The target is a DGC domain protein from Ruminiclostridium hungatei: MGCCSLKTEGKKRIVYTCSGCCDLGKTSDLLGRKLREEGMALSGCSCLAGIAADIPDLIETAKTADEIICIDGCELSCATRVIEKINIHPKTYILTEYGLKGGNFDVSEKIIDELYSKIFMELKG

The starting binder is an antibody Fv with a heavy and a light variable domain: VH: EVQLVESGGGLVQPGGSLRLSCAASGFNIYDSSTHWVRQAPGKGLEWVARIRVNNDSKNYADSVKGRFTISADTSKNTAYLQMNSLRAEDTAVYYCARGSTTTADSYLLYWGQGTLVTVSS VL: DIQMTQSPSSLSASVGDRVTITCRASQDSEFTVAWYQQKPGKAPKLLIYSDDILESGVPSRFSGSGSGTDFTLTISSLQPEDFATYYCQQNYFGRLTFGQGTKVEIK

Predicted complex (target, then binder):
């Protein structure tokens, strides 16, 4: 209720992440949190599990967004698939397309900062 | 069956322009990354550019940045490479390529046959 | 950007020889390497991805190894169809880099 009622100035962008248990999933989660912390996406109303559970207010919030971003760790694209089930075609970022491999790296601030700056920092608008 | 077919190569003068096409079948280019890789005669492979149409993300090699533009037309399932301000060193066979659907890494599993671009007076 | 330096640039070998090709990245990015085979007039063929995983249909005499900055492709017993040029490749945040290639020729 509370975090899902927050509003941002300008473009209403929401980020959803797969947030799986491996290094790729943790990276997707931390990147989504960084986007929200940096003001590039809505600070709340991004509960992917709520979309999958058919929670009406969360689905309606997603359908009214100006832009939906999904960050998926791998080609299974779980966050994207959940969003597509409610007839939204999100902008999808798959981390393995940027050279990452599951089980092969430490999830550090350095990796998160590099991914953010090389992929997402230009999301102004 | 995944297939990529390049076209649009040919002879062009230095300073000229050329547009290459990569017609895709067996997959939807909207949901994948498409790459261009070139190979000068007798030389090695050089990556040129990538696009992921879905999120409009693009990357370019430094050697072509500012001169080449990668794009796509999803209604034709075709990617393009617009090459401007061409130089002799751009002479190469140009391949388009795509990664595996099972690993999603940017490893280039599917390649076209290539199209030759010759930049010469 | 990452630069990939292959060694040797060419080699001569006989059928049955063990062949080792190395590829060195200019920095430790923690990203993986792929290997390609190319025969004259043909597009490259993916052999190995994620450092050491064989692509479907690739003979088991091919193997990959390495980590950090140093990666190797090994052909345990060279066959006539293996005379070709080999390339390593790394993806660094969406920018691909190929090594300069290693030509394997008949001795």
């Amino acid at each position: 209720m509370g975090c899902c009622s927050l509003k941002t100035e300008g473009k209403k962008r929401i980020v959803y992440t797969c947030s799986g248990c491996c290094d790729l999933g943790k990276t997707s989660d931390l990147l989504g949190r960084k986007l929200r912390e940096e003001g590039m996406a809505l600070s709340g109303c991004s509960c992917l599990a709520g979309i999958a559970a058919d929670i009406p207010d969360l689905i309606e919030t997603a359908k009214t967004a100006d832009e939906i971003i999904c960050i998926d760790g791998c080609e299974l694209s779980c966050a994207t698939r959940v969003i597509e089930k409610i007839n939204i075609h999100p902008k999808t970022y798959i981390l393995t397309e940027y050279g990452l491999k599951g089980g092969n790296f430490d999830v550090s601030e350095k990796i998160i900062d590099e991914l953010y700056s090389k992929i997402f920092m230009e999301l102004k608008g | 069956e995944v297939q990529l077919v390049e076209s649009g190569g040919g002879l062009v003068q230095p300073g000229g322009s050329l547009r290459l096409s990569c017609a895709a079948s067996g997959f939807n280019i909207y949901d994948s990354s498409t790459h261009w890789v070139r190979q000068a005669p007798g030389k090695g492979l050089e990556w040129v550019a990538r696009i992921r149409v879905n999120n409009d993300s693009k990357n370019y090699a430094d050697s072509v940045k500012g001169r080449f533009t990668i794009s796509a037309d999803t209604s034709k399932n075709t990617a393009y490479l617009q090459m401007n301000s061409l130089r002799a060193e751009d002479t190469a066979v140009y391949y388009c390529a795509r990664g595996s659907t099972t690993t999603a890494d940017s490893y280039l599993l599917y390649w076209g046959q290539g199209t030759l671009v010759t930049v010469s007076s | 950007d990452i630069q990939m330096t292959q060694s040797p640039s060419s080699l001569s070998a006989s059928v049955g020889d063990r062949v080792t090709i190395t590829c060195r990245a200019s920095q430790d990015s923690e990203f993986t390497v792929a290997w390609y085979q190319q025969k004259p007039g043909k597009a490259p063929k993916l052999l190995i991805y994620s450092d050491d995983i064989l692509e479907s249909g690739v003979p088991s005499r091919f193997s990959g190894s390495g980590s950090g900055t140093d990666f190797t492709l090994t052909i345990s017993s060279l066959q006539p169809e293996d005379f070709a040029t080999y390339y390593c490749q790394q993806n660094y945040f969406g920018r691909l880099t190929f090594g300069q290639g290693t030509k394997v020729e008949i001795k």

The site runs from the target's Pro90–Ile94 stretch, mostly a strand, through a helical segment bearing Glu97 and Tyr98 and a loop bearing Lys101, to a helix presenting Glu114, Leu115 and Lys118. Antibody residues are numbered sequentially along each chain and always labelled heavy or light; unlabelled residues belong to the target. All structures and binding outcomes here are computed, and none has been measured.

## Mutant 1: CDR-L3

Light Phe93 makes a backbone hydrogen bond with Tyr98 and packs against Glu114, Leu115 and Lys118, while light Gly94 only grazes the target. How do light F93P and G94V fare?

Result: Predicted affinity decreases sharply. Light Val94 reaches Tyr98 and Lys118, but light Pro93 loses the hydrogen bond and the Glu114 contact. Proline, rigid and lacking a backbone NH, is the likelier cause.

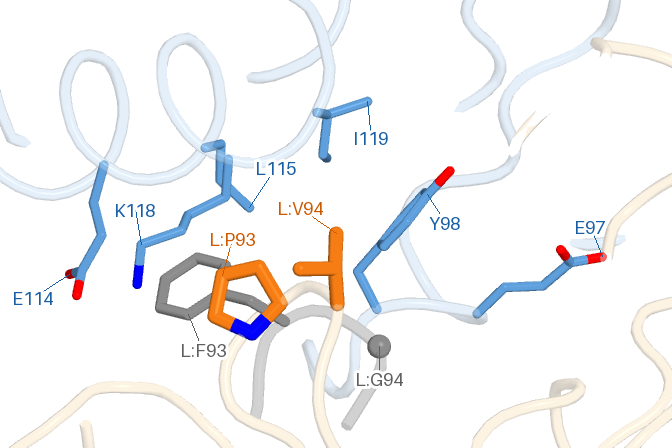
Light F93P and G94V near Tyr98, Leu115 and Lys118, with old side chains gray, new ones orange and target residues blue. In every panel, a dashed line is a polar contact in that particular model; some don't hold up in repeat predictions, and the text doesn't count them.

## Mutant 2: CDR-H3 and CDR-L2

Heavy Ala104 rests on Glu75, and light Ser50 lies against Lys101, bonding to it through its backbone. What follows from heavy A104N with light S50Y?

Result: The pair is predicted to be neutral and is not kept. Heavy Asn104 touches Thr96 instead, and light Tyr50 meets Lys101 without the bond. Both positions seem to have room for larger residues.

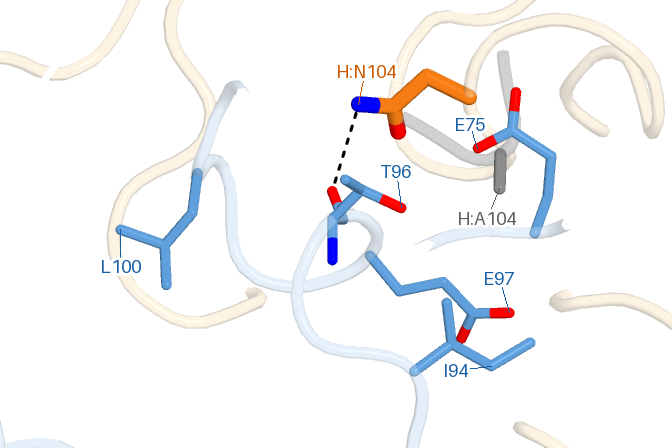
Heavy A104N near Glu75, Thr96 and Glu97.

## Mutant 3: CDR-H2 and CDR-L1

Heavy Asn55 hydrogen-bonds to the Thr92 backbone and contacts Lys91 and Tyr93. Light Phe31 covers Gly99 and Leu100. What do heavy N55F and light F31M do?

Result: The mutant ranks far worse, and the antibody cannot be placed reliably. Phenylalanine lacks the amide that suits exposed strand backbone, but without a trustworthy structure this explanation is tentative.

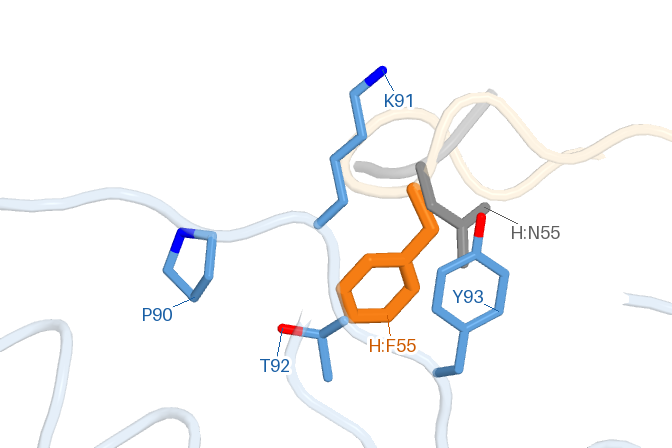
Heavy N55F, overlaid on the earlier design's pose, beside Lys91, Thr92 and Tyr93.

## Mutant 4: CDR-H2 and CDR-H3

Heavy Arg52 forms a salt bridge with Glu97, bonds to the Thr92 backbone and packs against Ile94. Heavy Asp105 skims Thr96. How does the interface respond to heavy R52K and D105Y?

Result: Predicted affinity increases, and this becomes the working design. Heavy Lys52 retains only the salt bridge, while heavy Tyr105 packs against Glu75 and Thr96. Heavy Asp56 gains a salt bridge to Lys91 as heavy Arg50 loses its own to Glu97. Trading an acid for a ring near target glutamates plausibly helps, though neither replacement is tested alone.

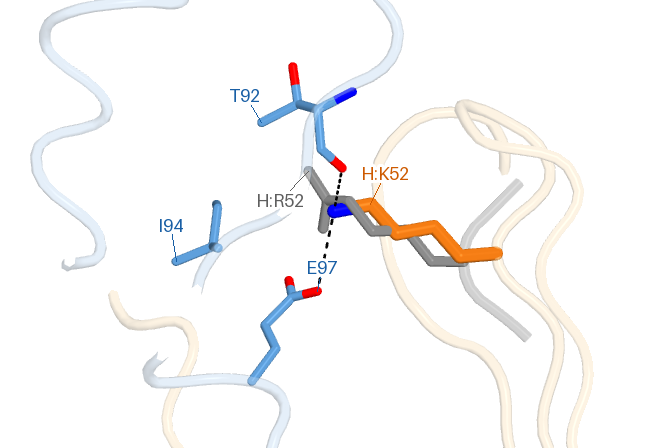
Heavy R52K with Thr92, Ile94 and Glu97.

## Mutant 5: CDR-H3 and CDR-L3

Heavy Tyr105 lies on Glu75 and Thr96. Light Asn91 bonds to the Glu97 backbone and contacts Tyr98 and Gly99. What happens with heavy Y105D and light N91H?

Result: The mutant ranks worse than the working design. Light His91 reproduces the old contacts, whereas heavy Asp105 gives up the ring's packing and sits against the like-charged Glu97. That makes the aspartate the more probable liability.

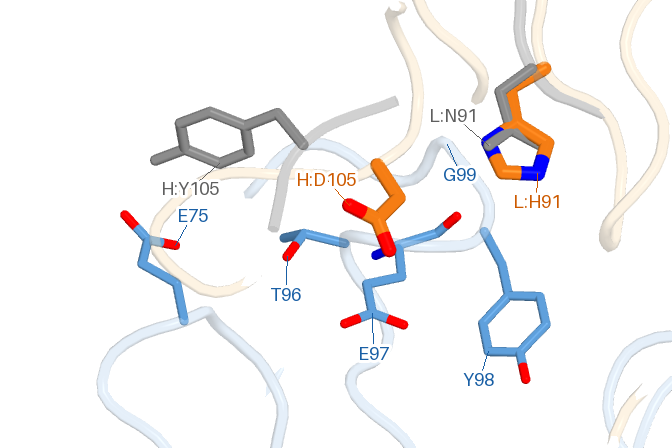
Light N91H and heavy Y105D around Glu75, Thr96, Glu97 and Tyr98.

## Mutant 6: CDR-L1

Light Glu30 touches Phe105 and bonds through its backbone to Asn104, and light Phe31 now spans Tyr98, Gly99 and Leu100. What is the effect of light E30Y and F31T?

Result: The pair is predicted to strengthen binding and joins the working design. Light Tyr30 keeps the old contacts and adds Ile111, a nonpolar partner suited to a ring. Light Thr31 touches only Gly99, but light Thr32 now bonds to the Gly99 backbone, light Asp51 pairs with Lys101, and heavy Ala104 bonds to Thr96. Moving the bulk along the loop may let the antibody seat better.

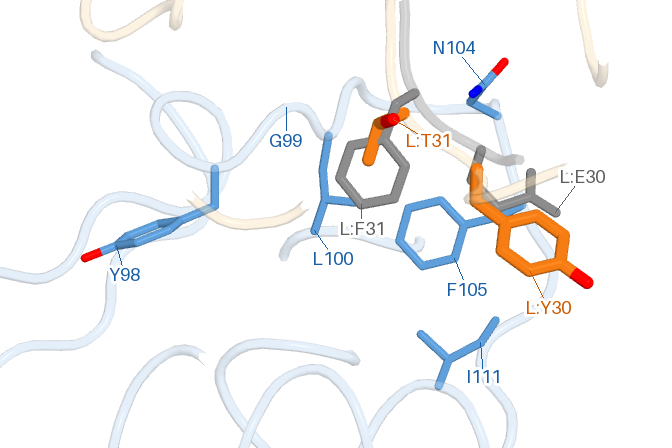
Light E30Y and F31T with Gly99, Leu100, Phe105 and Ile111.

## Mutant 7: CDR-H3 and CDR-L1

Heavy Thr102 hardly reaches Glu75, and light Thr31 sits on Gly99. How do heavy T102R and light T31F compare?

Result: Predicted affinity decreases, so both are dropped. Heavy Arg102 finds no salt bridge. Light Phe31 regains Tyr98 and Leu100, yet light Tyr92 loses its hydrogen bond to Glu114. Adjacent rings may crowd CDR-L1, although the arginine could also contribute.

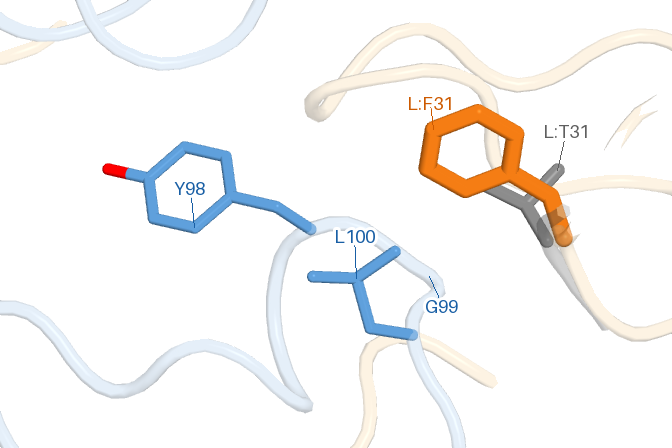
Light T31F against Tyr98, Gly99 and Leu100.

## Mutant 8: CDR-H3

Heavy Ala104 now contacts Glu75, Ile94 and Glu97, and its backbone bonds to Thr96 and Glu97. Heavy Ser106 leans on Glu97. What comes of heavy A104G and S106G?

Result: The ranking is essentially unchanged, and the working design stands. The packing fades, but heavy Gly104 preserves the backbone bonds, suggesting that the main chain matters more here than these small side chains.

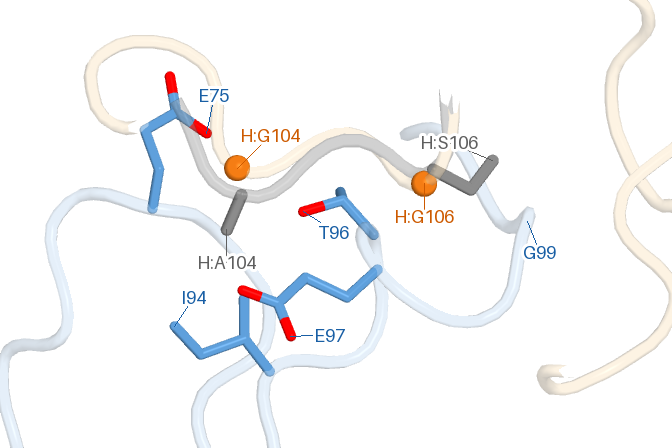
Heavy A104G and S106G near Glu75, Ile94, Thr96 and Glu97.

## Mutant 9: CDR-H2

Heavy Arg50 only brushes Tyr98, while heavy Asn55 holds the Thr92 backbone between Lys91 and Tyr93. Where do heavy R50K and N55S lead?

Result: They are expected to reduce affinity greatly. Heavy Lys50 stays peripheral, and heavy Ser55 contacts Tyr93 but no longer Thr92. Heavy Lys52 and heavy Asn54 also lose their bonds to the target backbone, so the asparagine at heavy 55 may organize the whole loop.

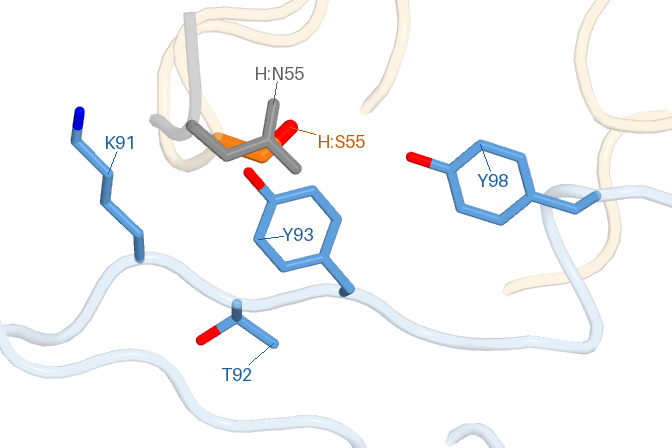
Heavy N55S beside Lys91, Thr92 and Tyr93.

## Mutant 10: CDR-H2

Heavy Lys52 pairs with Glu97 and, in the working design, bonds to the Thr92 backbone. Heavy Asn54 bonds to the backbone of Pro90 and Thr92. What do heavy K52R and N54D change?

Result: The combination is predicted to be deleterious. Heavy Arg52 keeps the salt bridge without the Thr92 bond, and heavy Asp54 almost loses contact. Aspartate cannot donate side-chain hydrogen bonds to backbone carbonyls, which probably explains part of the loss.

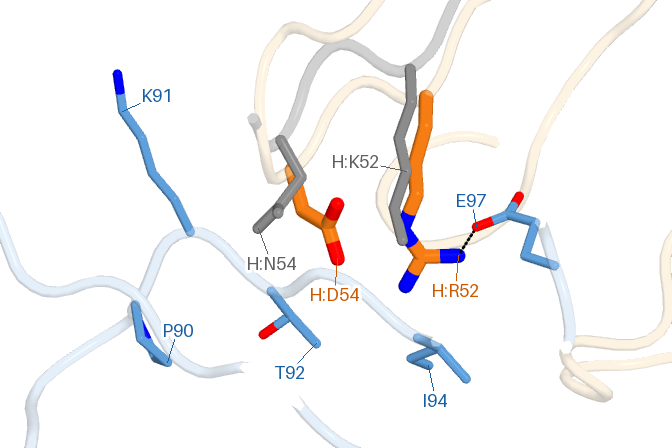
Heavy N54D and K52R with Pro90, Thr92 and Glu97.

## Mutant 11: CDR-H2 and CDR-H3

Heavy Ser57 scarcely meets Tyr98, and heavy Ser106 contacts Glu97. How do heavy S57T and S106D rank?

Result: About level with the working design, which is retained. Heavy Thr57 remains marginal, and heavy Asp106 still contacts Glu97. New salt bridges, from heavy Arg50 to Glu97 and light Asp52 to Lys101, may offset the cost of neighboring acids.

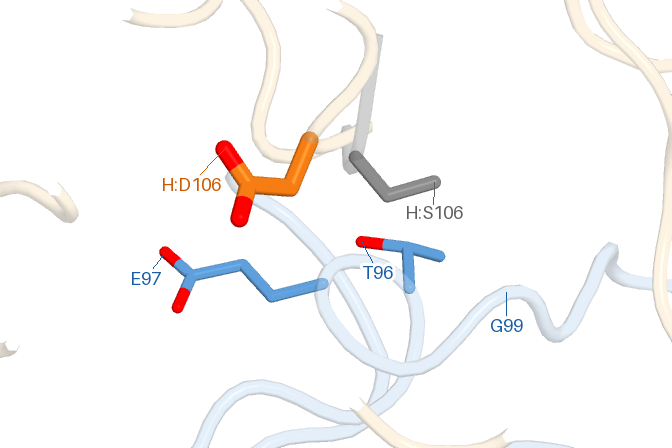
Heavy S106D near Thr96, Glu97 and Gly99.

## Mutant 12: CDR-L2 and CDR-L3

Light Asp51 pairs with Lys101. Light Phe93 bonds to the Tyr98 backbone and packs against Leu100, Glu114, Leu115 and Lys118. What results from light D51E and F93V?

Result: Predicted affinity holds steady, and neither is adopted. Light Glu51 maintains the salt bridge. Light Val93 keeps the backbone bond and packs against Tyr98, Leu115, Lys118 and Ile119, so a smaller hydrophobic residue appears sufficient.

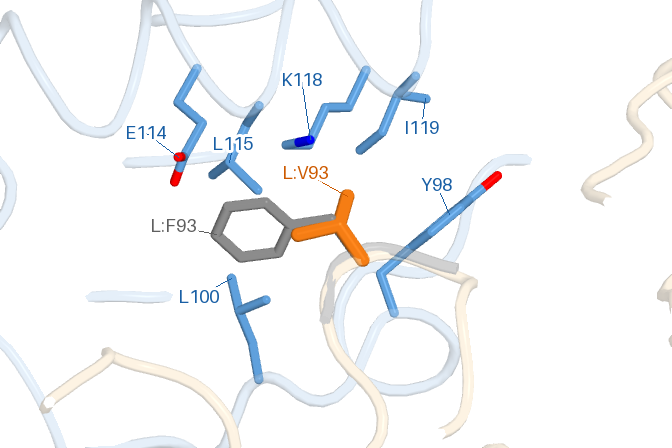
Light F93V among Tyr98, Leu115, Lys118 and Ile119.

## Mutant 13: CDR-L3

Light Phe93 lies against the Leu115 helix, with light Gly94 just skirting Tyr98. How do light F93Y and G94V perform?

Result: These replacements are predicted to be neutral and are set aside. Light Tyr93 preserves the backbone bond and helix packing, and light Val94 contacts Glu97 and Tyr98. Tolerance of valine here points to proline as the problem in mutant 1.

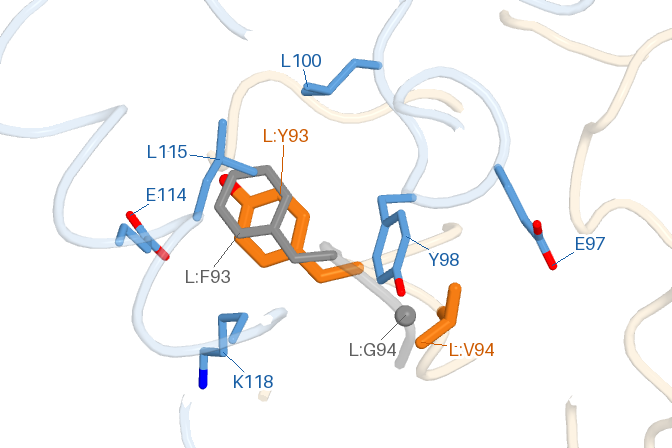
Light F93Y and G94V with Glu97, Tyr98, Leu115 and Lys118.

## Mutant 14: CDR-H2 and CDR-L3

Heavy Lys52 engages Thr92 and the Glu97 side chain, while light Asn91 bonds to the Glu97 backbone. What about heavy K52R with light N91D?

Result: The pair is predicted to weaken binding. Heavy Arg52 retains both interactions, but light Asp91 loses its hydrogen bond. Asparagine and histidine can both donate that bond, whereas aspartate cannot, which suggests that light 91 needs a donor.

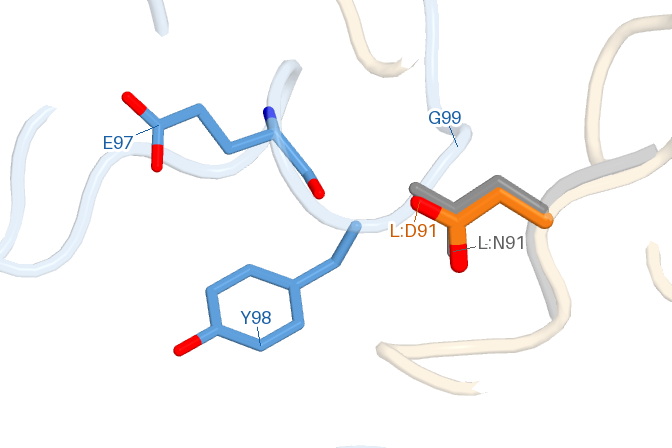
Light N91D beside Glu97, Tyr98 and Gly99.

## Mutant 15: CDR-L1 and CDR-L3

Light Thr31 touches Gly99, and light Phe93 covers Leu100 and Leu115. What happens on introducing light T31S and F93Q?

Result: Predicted affinity decreases steeply. Light Ser31 still meets Gly99, and light Gln93 keeps the backbone bond and helix contacts but loses Leu100. Hydrogen bonds from light Thr32 and light Tyr92 also disappear. A polar amide probably suits this leucine-lined patch poorly, though the serine may share responsibility.

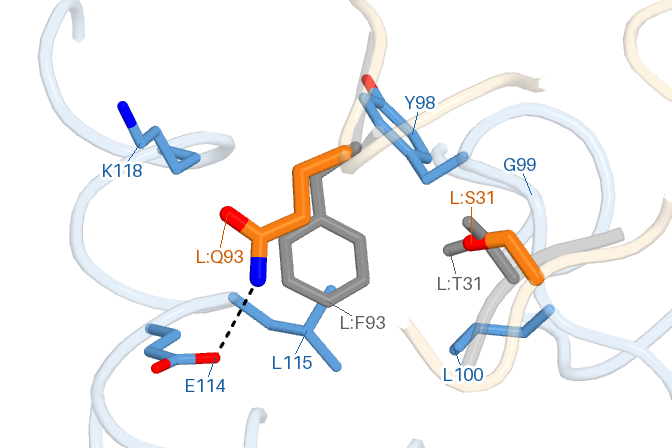
Light F93Q and T31S with Gly99, Leu100, Glu114 and Leu115.

## Mutant 16: CDR-H2 and CDR-L2

Heavy Asn55 lies along Lys91–Tyr93, and light Ser50 is now barely within reach of Lys101. How do heavy N55F and light S50G fare?

Result: The mutant ranks far worse, and the antibody shifts position. Light Gly50 makes no stable contact. Heavy Phe55 packs against Ser77, Thr92, Ile94 and Glu97, but heavy Lys52 and heavy Asn54 lose their bonds to the target backbone. As in mutant 9, removing this asparagine seems to unsettle the loop.

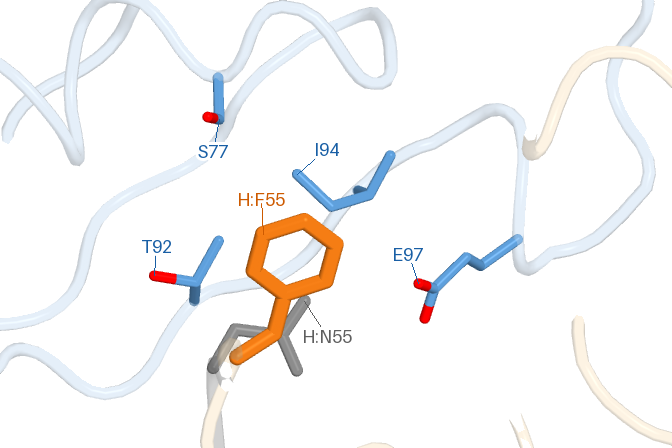
Heavy N55F with Ser77, Thr92, Ile94 and Glu97, the old binder overlaid on the new pose.

## What the target favors

The best design is mutant 6, carrying heavy R52K and D105Y with light E30Y and F31T. It ranks better than the start, and its predicted interface is moderately confident.

Its sequence is: VH: EVQLVESGGGLVQPGGSLRLSCAASGFNIYDSSTHWVRQAPGKGLEWVARIKVNNDSKNYADSVKGRFTISADTSKNTAYLQMNSLRAEDTAVYYCARGSTTTAYSYLLYWGQGTLVTVSS VL: DIQMTQSPSSLSASVGDRVTITCRASQDSYTTVAWYQQKPGKAPKLLIYSDDILESGVPSRFSGSGSGTDFTLTISSLQPEDFATYYCQQNYFGRLTFGQGTKVEIK

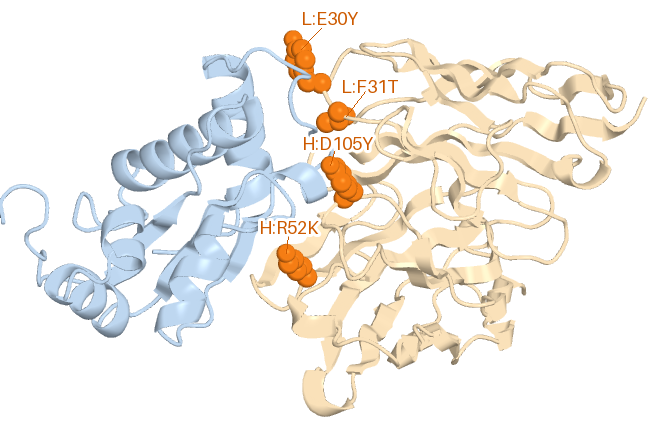
The final complex, target pale blue and binder pale orange, with side chains that differ from the start as orange spheres.

Although every replacement was tested in a pair, the predictions favor a consistent pattern. The Pro90–Tyr93 stretch wants hydrogen-bond donors, supplied by asparagines at heavy 54 and 55. Glu97 wants a positive partner at heavy 52, with lysine in the best design, and a donor to its backbone from light 91.

The patch around Leu100 and Leu115 favors phenylalanine, tyrosine or valine at light 93, with the backbone bond to Tyr98 intact. Tyrosines at heavy 105 and light 30, a small threonine at light 31 and an acid at light 51 facing Lys101 complete the favored arrangement. Heavy 104 and 106 appear more forgiving.

The predictions argue against replacing heavy Asn55, against proline or glutamine at light 93, and against aspartate at heavy 54, heavy 105 or light 91.